The target was a bacterial polyketide cyclase. The site considered here comprised a largely nonpolar helical face, the proline-containing loops around it and one strand residue, with a few charged side chains among them.

Target sequence: MHQVNRIIDAPAAAVWRVLIDTREWPLWGPSVRAVESPSPLIGPGLRGRIQTPVGLWLPFEITRWEPEHAWAWRIAGLDATGHRVAALDPGRCCVTFDIPRWAPFYRLVCDVALRRIEDRARP

Starting nanobody (VHH) sequence: QVQLVESGGGMVQPGGSLRLSCAASGFTVSKYYMSWVRRAPGKGPEWVSTISPEGGTIDYADSVKGRFTISRDNAKNTLYLQMNSLKPEDTALYYCAKTELENGLLKIYWGQGTQVTVSS

Modelled complex:
């Protein structure tokens, strides 16, 4: 998998909360227009649906869960992005998205997402 | 209208160097993610390198890291790929690509490509 990362001037815990809150996904995820989820916060094995920018609803499932460190998902049966947070110090973290090999040009989308996540996580 | 014109390809021996150019019109290169992509004979497209709008983020495929350098000249509105220590497996049609998001959808604009052939 290819990786995209960004050092974000926000605490790792604040960024983690933005990453796992499905209500935040449409605000930072350019490929997510809306979310249907049984819980506002994701967790291991959680299943829901996301709406694509063209209005199509696709099922998702959380397939990797490491509390406060990482999660990944599957969308419509395809492995999708991975997401990892590592603290650098109390006020900064490094956030990494893992891009599946079948989507090599998704880097632009991930870079946009990382910038938006920083904006959402700053005090 | 967006136009991308690649040039600088040619035939070169292994270990040689080439510099590819991508002249852009219809948009400002510095405002968009720009990439180089190559297509070897009988193969699908392979991403080579990307430069961010601000130039602060540059990334390379593992197969070219340390040998290829992406850059741009904002005054000439031109993207470059310096290719050193060329190998036969670098033989491909090289494309310049402009990418953008439109309403959450990834859009890619391509040039016609420039041929690089590395052979003894």
């Amino acid at each position: 998998m290819h990786q995209v990362n960004r050092i974000i001037d926000a605490p790792a815990a604040a960024v983690w909360r933005v990453l796992i809150d499905t209500r935040e996904w449409p605000l930072w995820g350019p490929s997510v227009r809306a979310v249907e989820s049984p819980s506002p916060l994701i967790g291991p094995g959680l299943r829901g649906r996301i709406q694509t920018p063209v209005g199509l609803w696709l099922p998702f499932e959380i397939t990797r869960w490491e509390p406060e460190h990482a999660w990944a998902w599957r969308i419509a049966g395809l492995d999708a992005t991975g997401h990892r947070v590592a603290a650098l110090d109390p006020g900064r973290c490094c956030v990494t998205f893992d891009i599946p090999r079948w989507a090599p040009f998704y880097r632009l989308v991930c870079d946009v997402a990382l910038r938006r996540i920083e904006d959402r996580a700053r005090p | 209208q967006v136009q991308l014109v690649e040039s600088g390809g040619g035939m070169v021996q292994p270990g040689g160097s080439l510099r590819l150019s991508c002249a852009a019109s219809g948009f400002t290169v510095s405002k968009y993610y720009m990439s180089w992509v190559r297509r070897a004979p009988g193969k699908g497209p392979e991403w080579v390198s990307t430069i961010s709008p601000e130039g602060g983020t540059i990334d390379y495929a593992d197969s070219v890291k340390g040998r290829f350098t992406i850059s741009r000249d904002n005054a000439k509105n031109t993207l470059y790929l310096q290719m050193n220590s060329l190998k036969p497996e670098d033989t491909a049609l090289y494309y310049c690509a402009k990418t953008e998001l439109e309403n959450g959808l990834l859009k890619i604009y391509w040039g016609q490509g420039t041929q690089v052939t590395v052979s003894s």

All structures and mutational effects were inferred from computational predictions, and none was measured. Each variant was compared with its parent, the best design up to that point. Numbering is sequential along each chain, and residues belong to the binder unless assigned to the target.

## Variant 1: D59K+N103H

D59K+N103H was predicted to render the binder less potent than its parent, the starting design. It reversed a CDR2 charge and replaced a CDR3 amide with an imidazole. Neither design could be placed reliably on the target, so contacts offered no explanation.

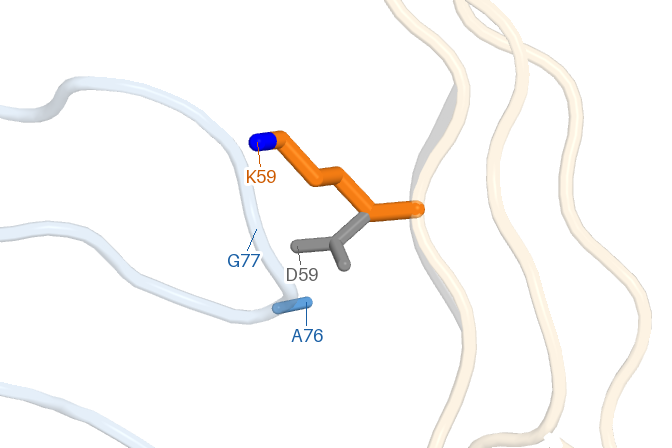
D59K near target A76 and G77, with the parent overlaid on the variant's pose (old side chain gray, new orange, target residues blue). The close-ups each come from a single predicted structure, whose polar contacts are dashed; only those that persist from model to model count as bonds in the text.

## Variant 2: D59I+N103H

The binder bearing D59I+N103H was modelled as engaging the target less tightly than the parent. Position 59 became hydrophobic, and the pose stayed uncertain. Both variants so far removed the aspartate and added the histidine, so either change could have been responsible.

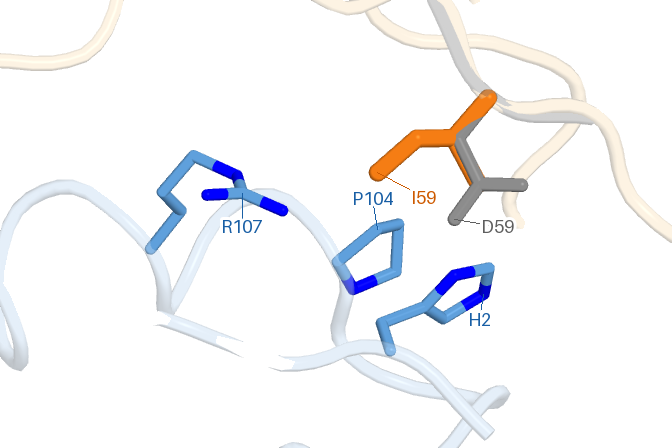
D59I near target H2, P104 and R107, in the variant's pose.

## Variant 3: Y33V+D59A

Y33V+D59A was classified as roughly neutral for predicted affinity, and the parent was retained. It removed a CDR1 aromatic ring and the CDR2 carboxylate without producing a defined binding mode.

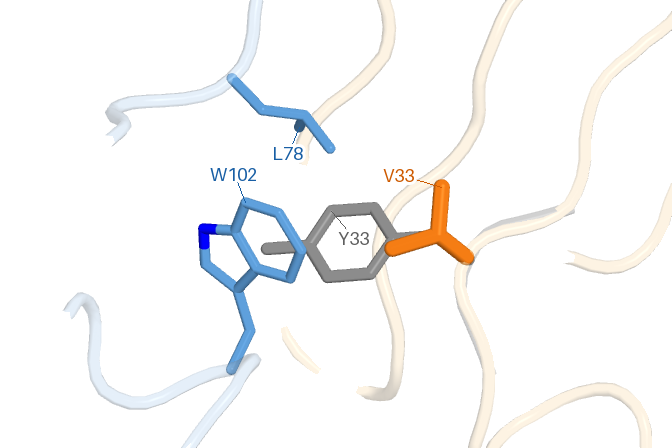
Y33V near target L78 and W102, in the variant's pose.

## Variant 4: G104I

G104I lowered predicted binding potency relative to the parent. A branched side chain in place of glycine may have restricted CDR3, although no dependable contacts were available to support this.

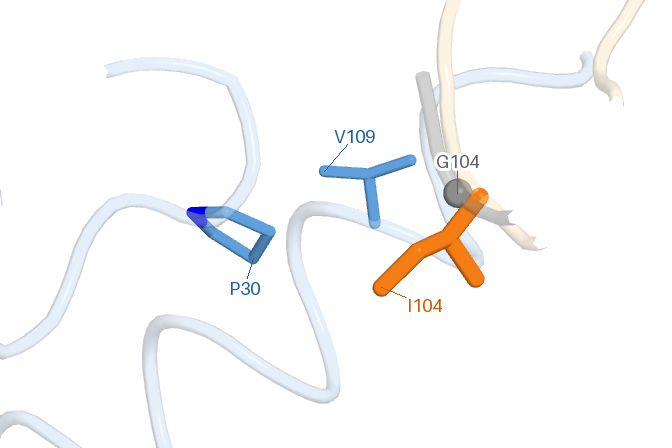
G104I near target P30 and V109, in the variant's pose.

## Variant 5: T50V+L105Q

With T50V+L105Q, the binder was expected to hold the target less tightly than the parent. CDR2 lost a hydroxyl and CDR3 gained a polar amide, but their partners on the target remained unresolved.

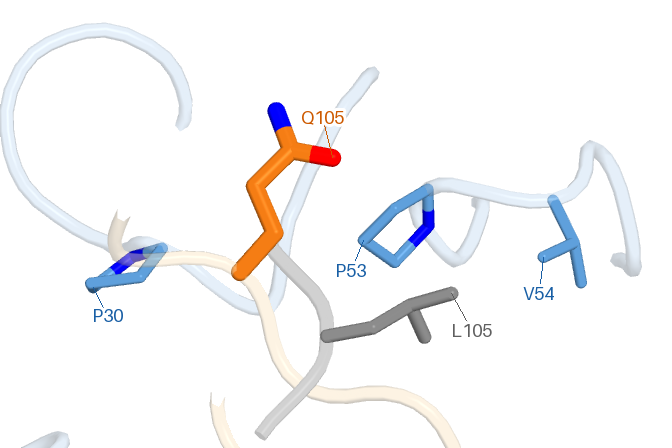
L105Q near target P30, P53 and V54.

## Variant 6: L105N+L106F

L105N+L106F was computed to be affinity-reducing. Two adjacent CDR3 leucines became a small polar residue and an aromatic one, again with no trustworthy pose to interpret.

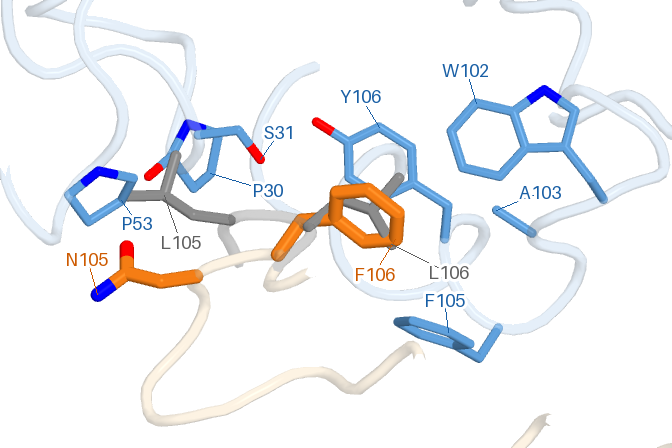
L105N+L106F with target residues including P30, P53 and F105, in the variant's pose.

## Variant 7: L101Y+L106E

Predictions suggested that L101Y+L106E made the binder less potent than the parent. A phenol and a carboxylate left CDR3 more polar, and its placement stayed ambiguous.

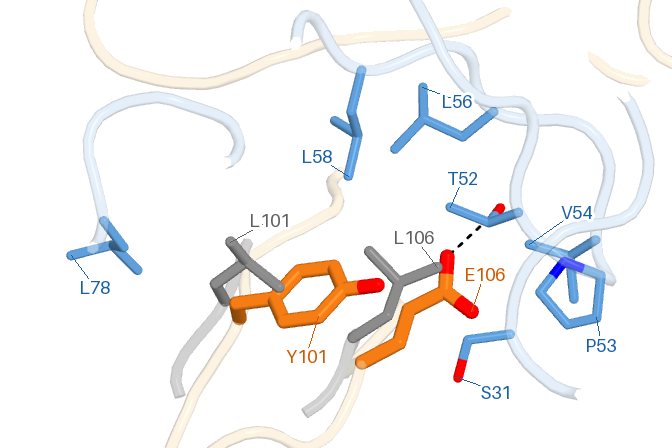
L101Y+L106E with target residues including P53, V54 and L56, in the variant's pose.

## Variant 8: D59N+T99L

The D59N+T99L binder engaged the target less tightly than the parent in the model. It neutralized the CDR2 aspartate and added nonpolar bulk at the base of CDR3, with no reliable contacts to account for the decline.

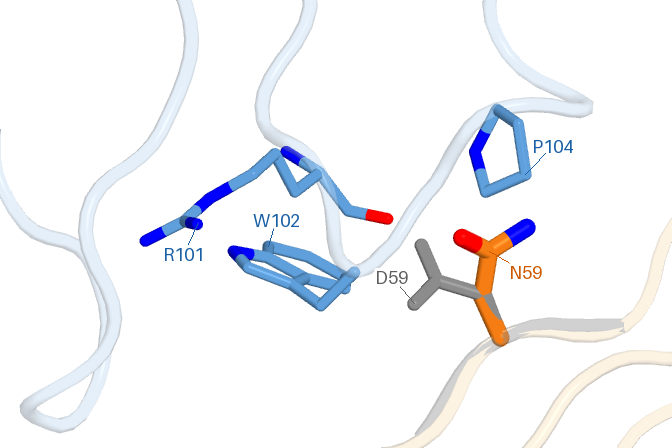
D59N near target R101, W102 and P104, in the variant's pose.

## Variant 9: Y33F+I108T

Y33F+I108T was classed as reducing predicted affinity, so the starting design remained the parent. The CDR1 ring lost its hydroxyl while a CDR3 side chain became smaller and more polar; the interface was still undefined.

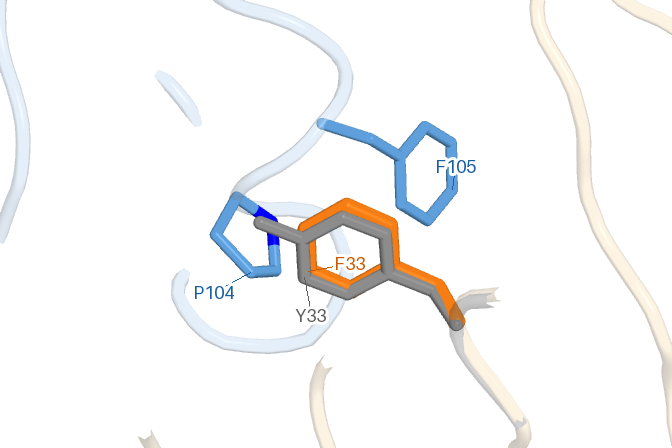
Y33F near target P104 and F105, in the variant's pose.

## Variant 10: L105I+L106V

L105I+L106V was predicted to render the binder more potent, and this variant became the parent. A credible pose emerged, in which V106 rested against target L108 on the helix and I105 grazed target loop residues P53 and V54.

Unlike the earlier substitutions at these positions, both kept their aliphatic character, which suited those nonpolar partners. Branching close to the backbone may also have stiffened CDR3, but the contributions of the two mutations could not be separated.

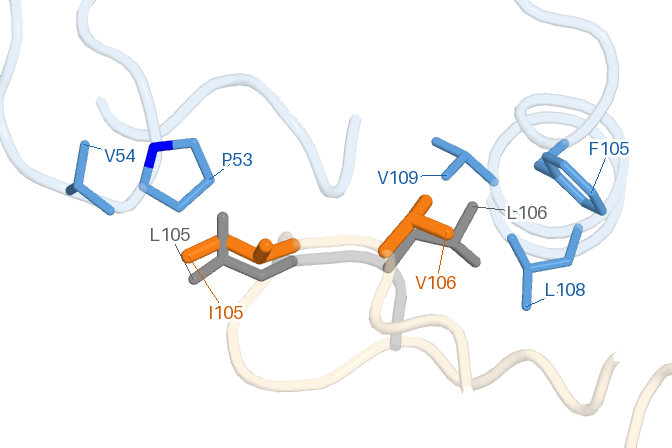
L105I+L106V with target P53, V54, F105, L108 and V109.

## Variant 11: T99F+I105V

The binder bearing T99F+I105V was expected to engage the target far less tightly than its new parent. T99 had packed against target F105, and I105 had lightly touched target P53 and V54, but the variant had no settled pose. Phenylalanine may have crowded the target's ring, although shortening residue 105 could also have contributed.

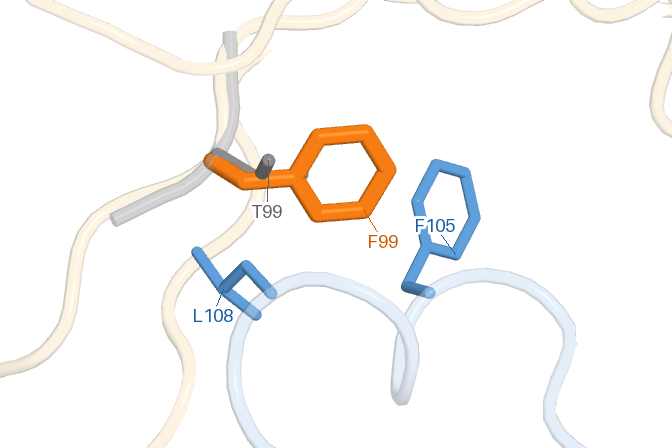
T99F overlaid on the parent's pose, near target F105 and L108.

## Variant 12: T99F+N103W

T99F+N103W was computed to be strongly affinity-reducing. Large aromatics replaced both the threonine against target F105 and an asparagine that had skimmed target P53, and the pose became unreliable. The recurrence of T99F cast suspicion on it, though it was never tested alone.

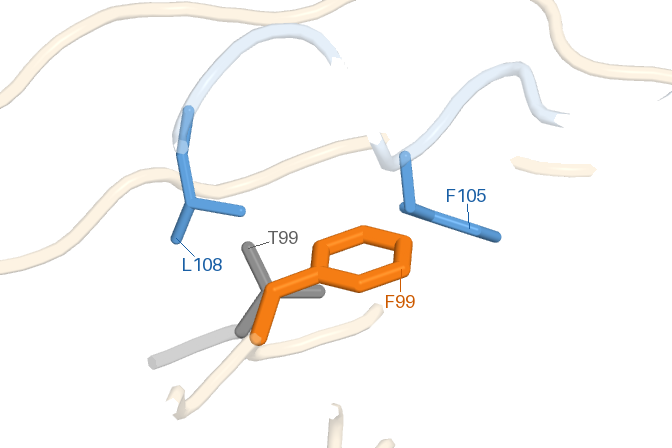
T99F from this variant overlaid on the parent's pose, beside target F105 and L108.

## Variant 13: Y33K+G104A

Y33K+G104A left the binder far less potent than the parent in the predictions. Y33 had lain against target L108 and D111 and hydrogen-bonded to the latter, while G104 had brushed target P30, S31 and P53. No dependable pose remained. Lysine could in principle pair with the aspartate, but probably could not replace the ring's packing, and alanine may have strained the loop.

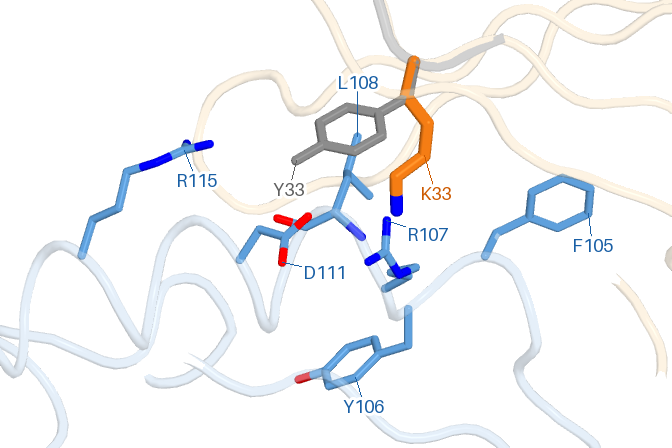
Y33K overlaid on the parent's pose, with target residues including R107, L108 and D111.

## Variant 14: Y33R+G104Y

With Y33R+G104Y, modelled binding was far weaker than the parent's, and the same contacts gave way to an uncertain pose. A positive charge at position 33 may have been unwelcome near target R107. Equally, tyrosine may not have fitted where glycine had approached the target loops.

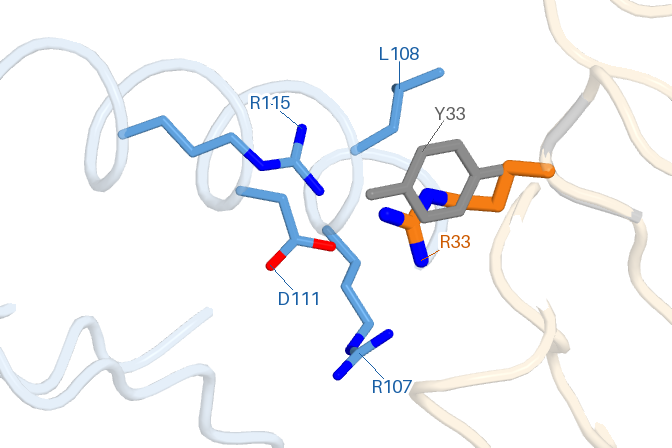
Y33R overlaid on the parent's pose, near target R107, L108, D111 and R115.

## Variant 15: T99E

T99E was classified as enhancing predicted affinity and was carried forward. Like threonine, glutamate packed against target F105. Elsewhere, L101 gained contact with target L108 as V106 lost it, and T57 no longer leaned on target R107.

A slender, flexible side chain may have fitted beside the target's ring better than the leucine or phenylalanine tried earlier in pairs. E99 formed no salt bridge with the target, so the benefit may instead have come from repacking of CDR3.

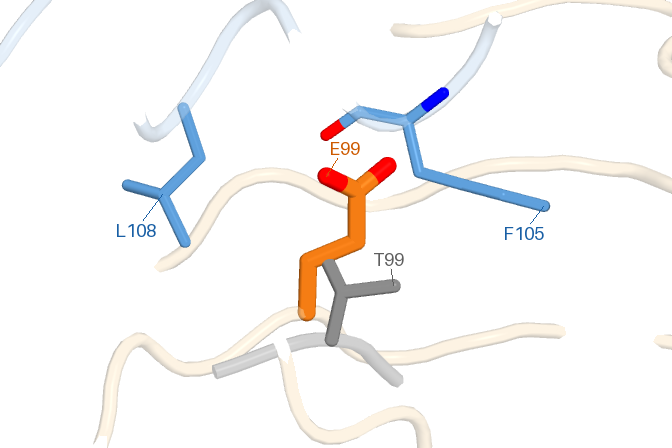
T99E beside target F105 and L108.

## Variant 16: E100R+G104M

E100R+G104M was predicted to render the binder far less potent than the parent. E100 had made only marginal contact with target L108, as had G104 with target P30, S31 and P53, yet the variant could not be positioned with confidence. Charge reversal, loss of glycine's flexibility or both may have reshaped CDR3.

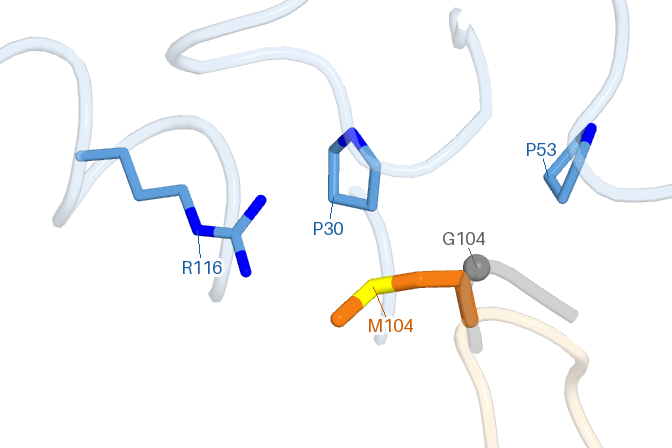
G104M near target P30, P53 and R116.

## Variant 17: I108T

The binder bearing I108T was modelled as engaging the target far less tightly than the parent. I108 had sat against target F105, and this mutation alone left the pose undefined. The smaller, polar threonine probably covered the aromatic ring poorly.

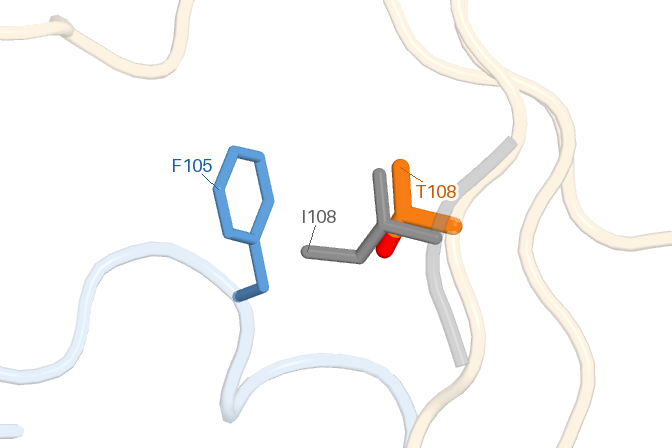
I108T overlaid on the parent's pose, beside target F105.

## Variant 18: T57S+I108L

T57S+I108L was computed to be strongly affinity-enhancing, and both mutations were kept. Neither threonine nor serine at CDR2 position 57 contacted the target consistently. Leucine at binder position 108 preserved the packing against target F105, while framework W47 replaced W110 as a partner of that ring.

Leucine, unlike threonine, retained hydrophobic bulk, and its different branching may have let the ring settle toward W47. An indirect contribution from T57S could not be excluded.

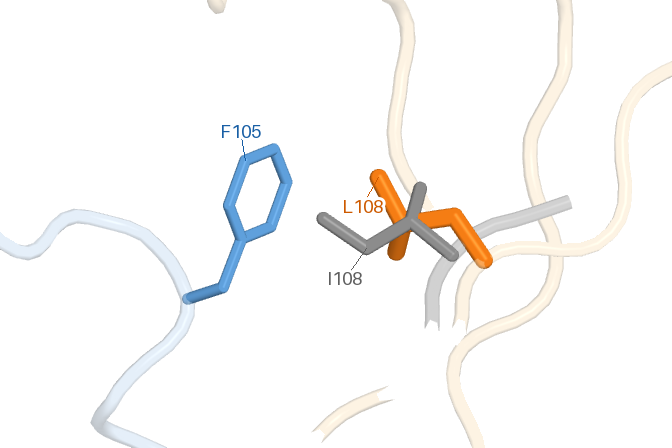
I108L beside target F105.

## The final design and its interface

The best design overall was variant 18, which carried T57S+T99E+L105I+L106V+I108L. Its interface was confidently modelled, and its predicted binding far exceeded that of the starting nanobody.

Final sequence: QVQLVESGGGMVQPGGSLRLSCAASGFTVSKYYMSWVRRAPGKGPEWVSTISPEGGSIDYADSVKGRFTISRDNAKNTLYLQMNSLKPEDTALYYCAKEELENGIVKLYWGQGTQVTVSS

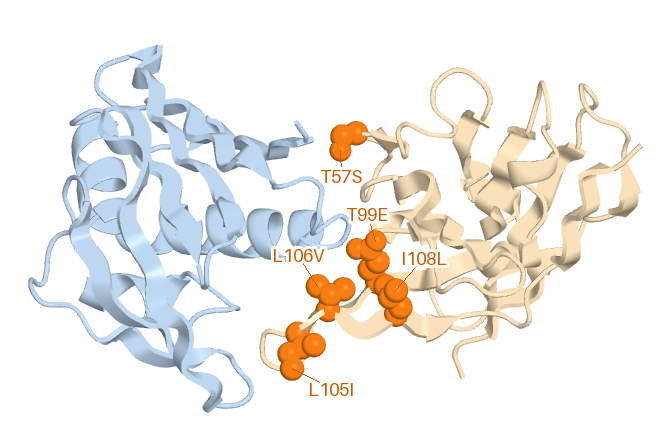
The final complex, with the target pale blue, the binder pale orange and side chains that differ from the start as orange spheres.

The predictions favored a mostly hydrophobic enclosure for target F105, built from framework V37 and W47 and CDR3 E99 and L108. Binder position 108 was best served by a large aliphatic side chain, and position 99 by flexible glutamate. Further aliphatic residues extended the interface, with L101 meeting target P30, L108 and V112, and I105 meeting target P53.

Aromatic and acidic residues completed the favored arrangement. Y33 lay against target R107, L108 and D111. D59 hydrogen-bonded to target H2 and formed a salt bridge with target R107, while D62, which was never varied, paired with target R101.

The clearest changes to avoid, each predicted to weaken binding on its own, were threonine at binder position 108 and isoleucine in place of G104. With less certainty, because they came in pairs, the predictions also disfavored other replacements of G104, phenylalanine at 99, basic residues at 33, and polar or aromatic substitutes for the aliphatic side chains at 101, 105 and 106.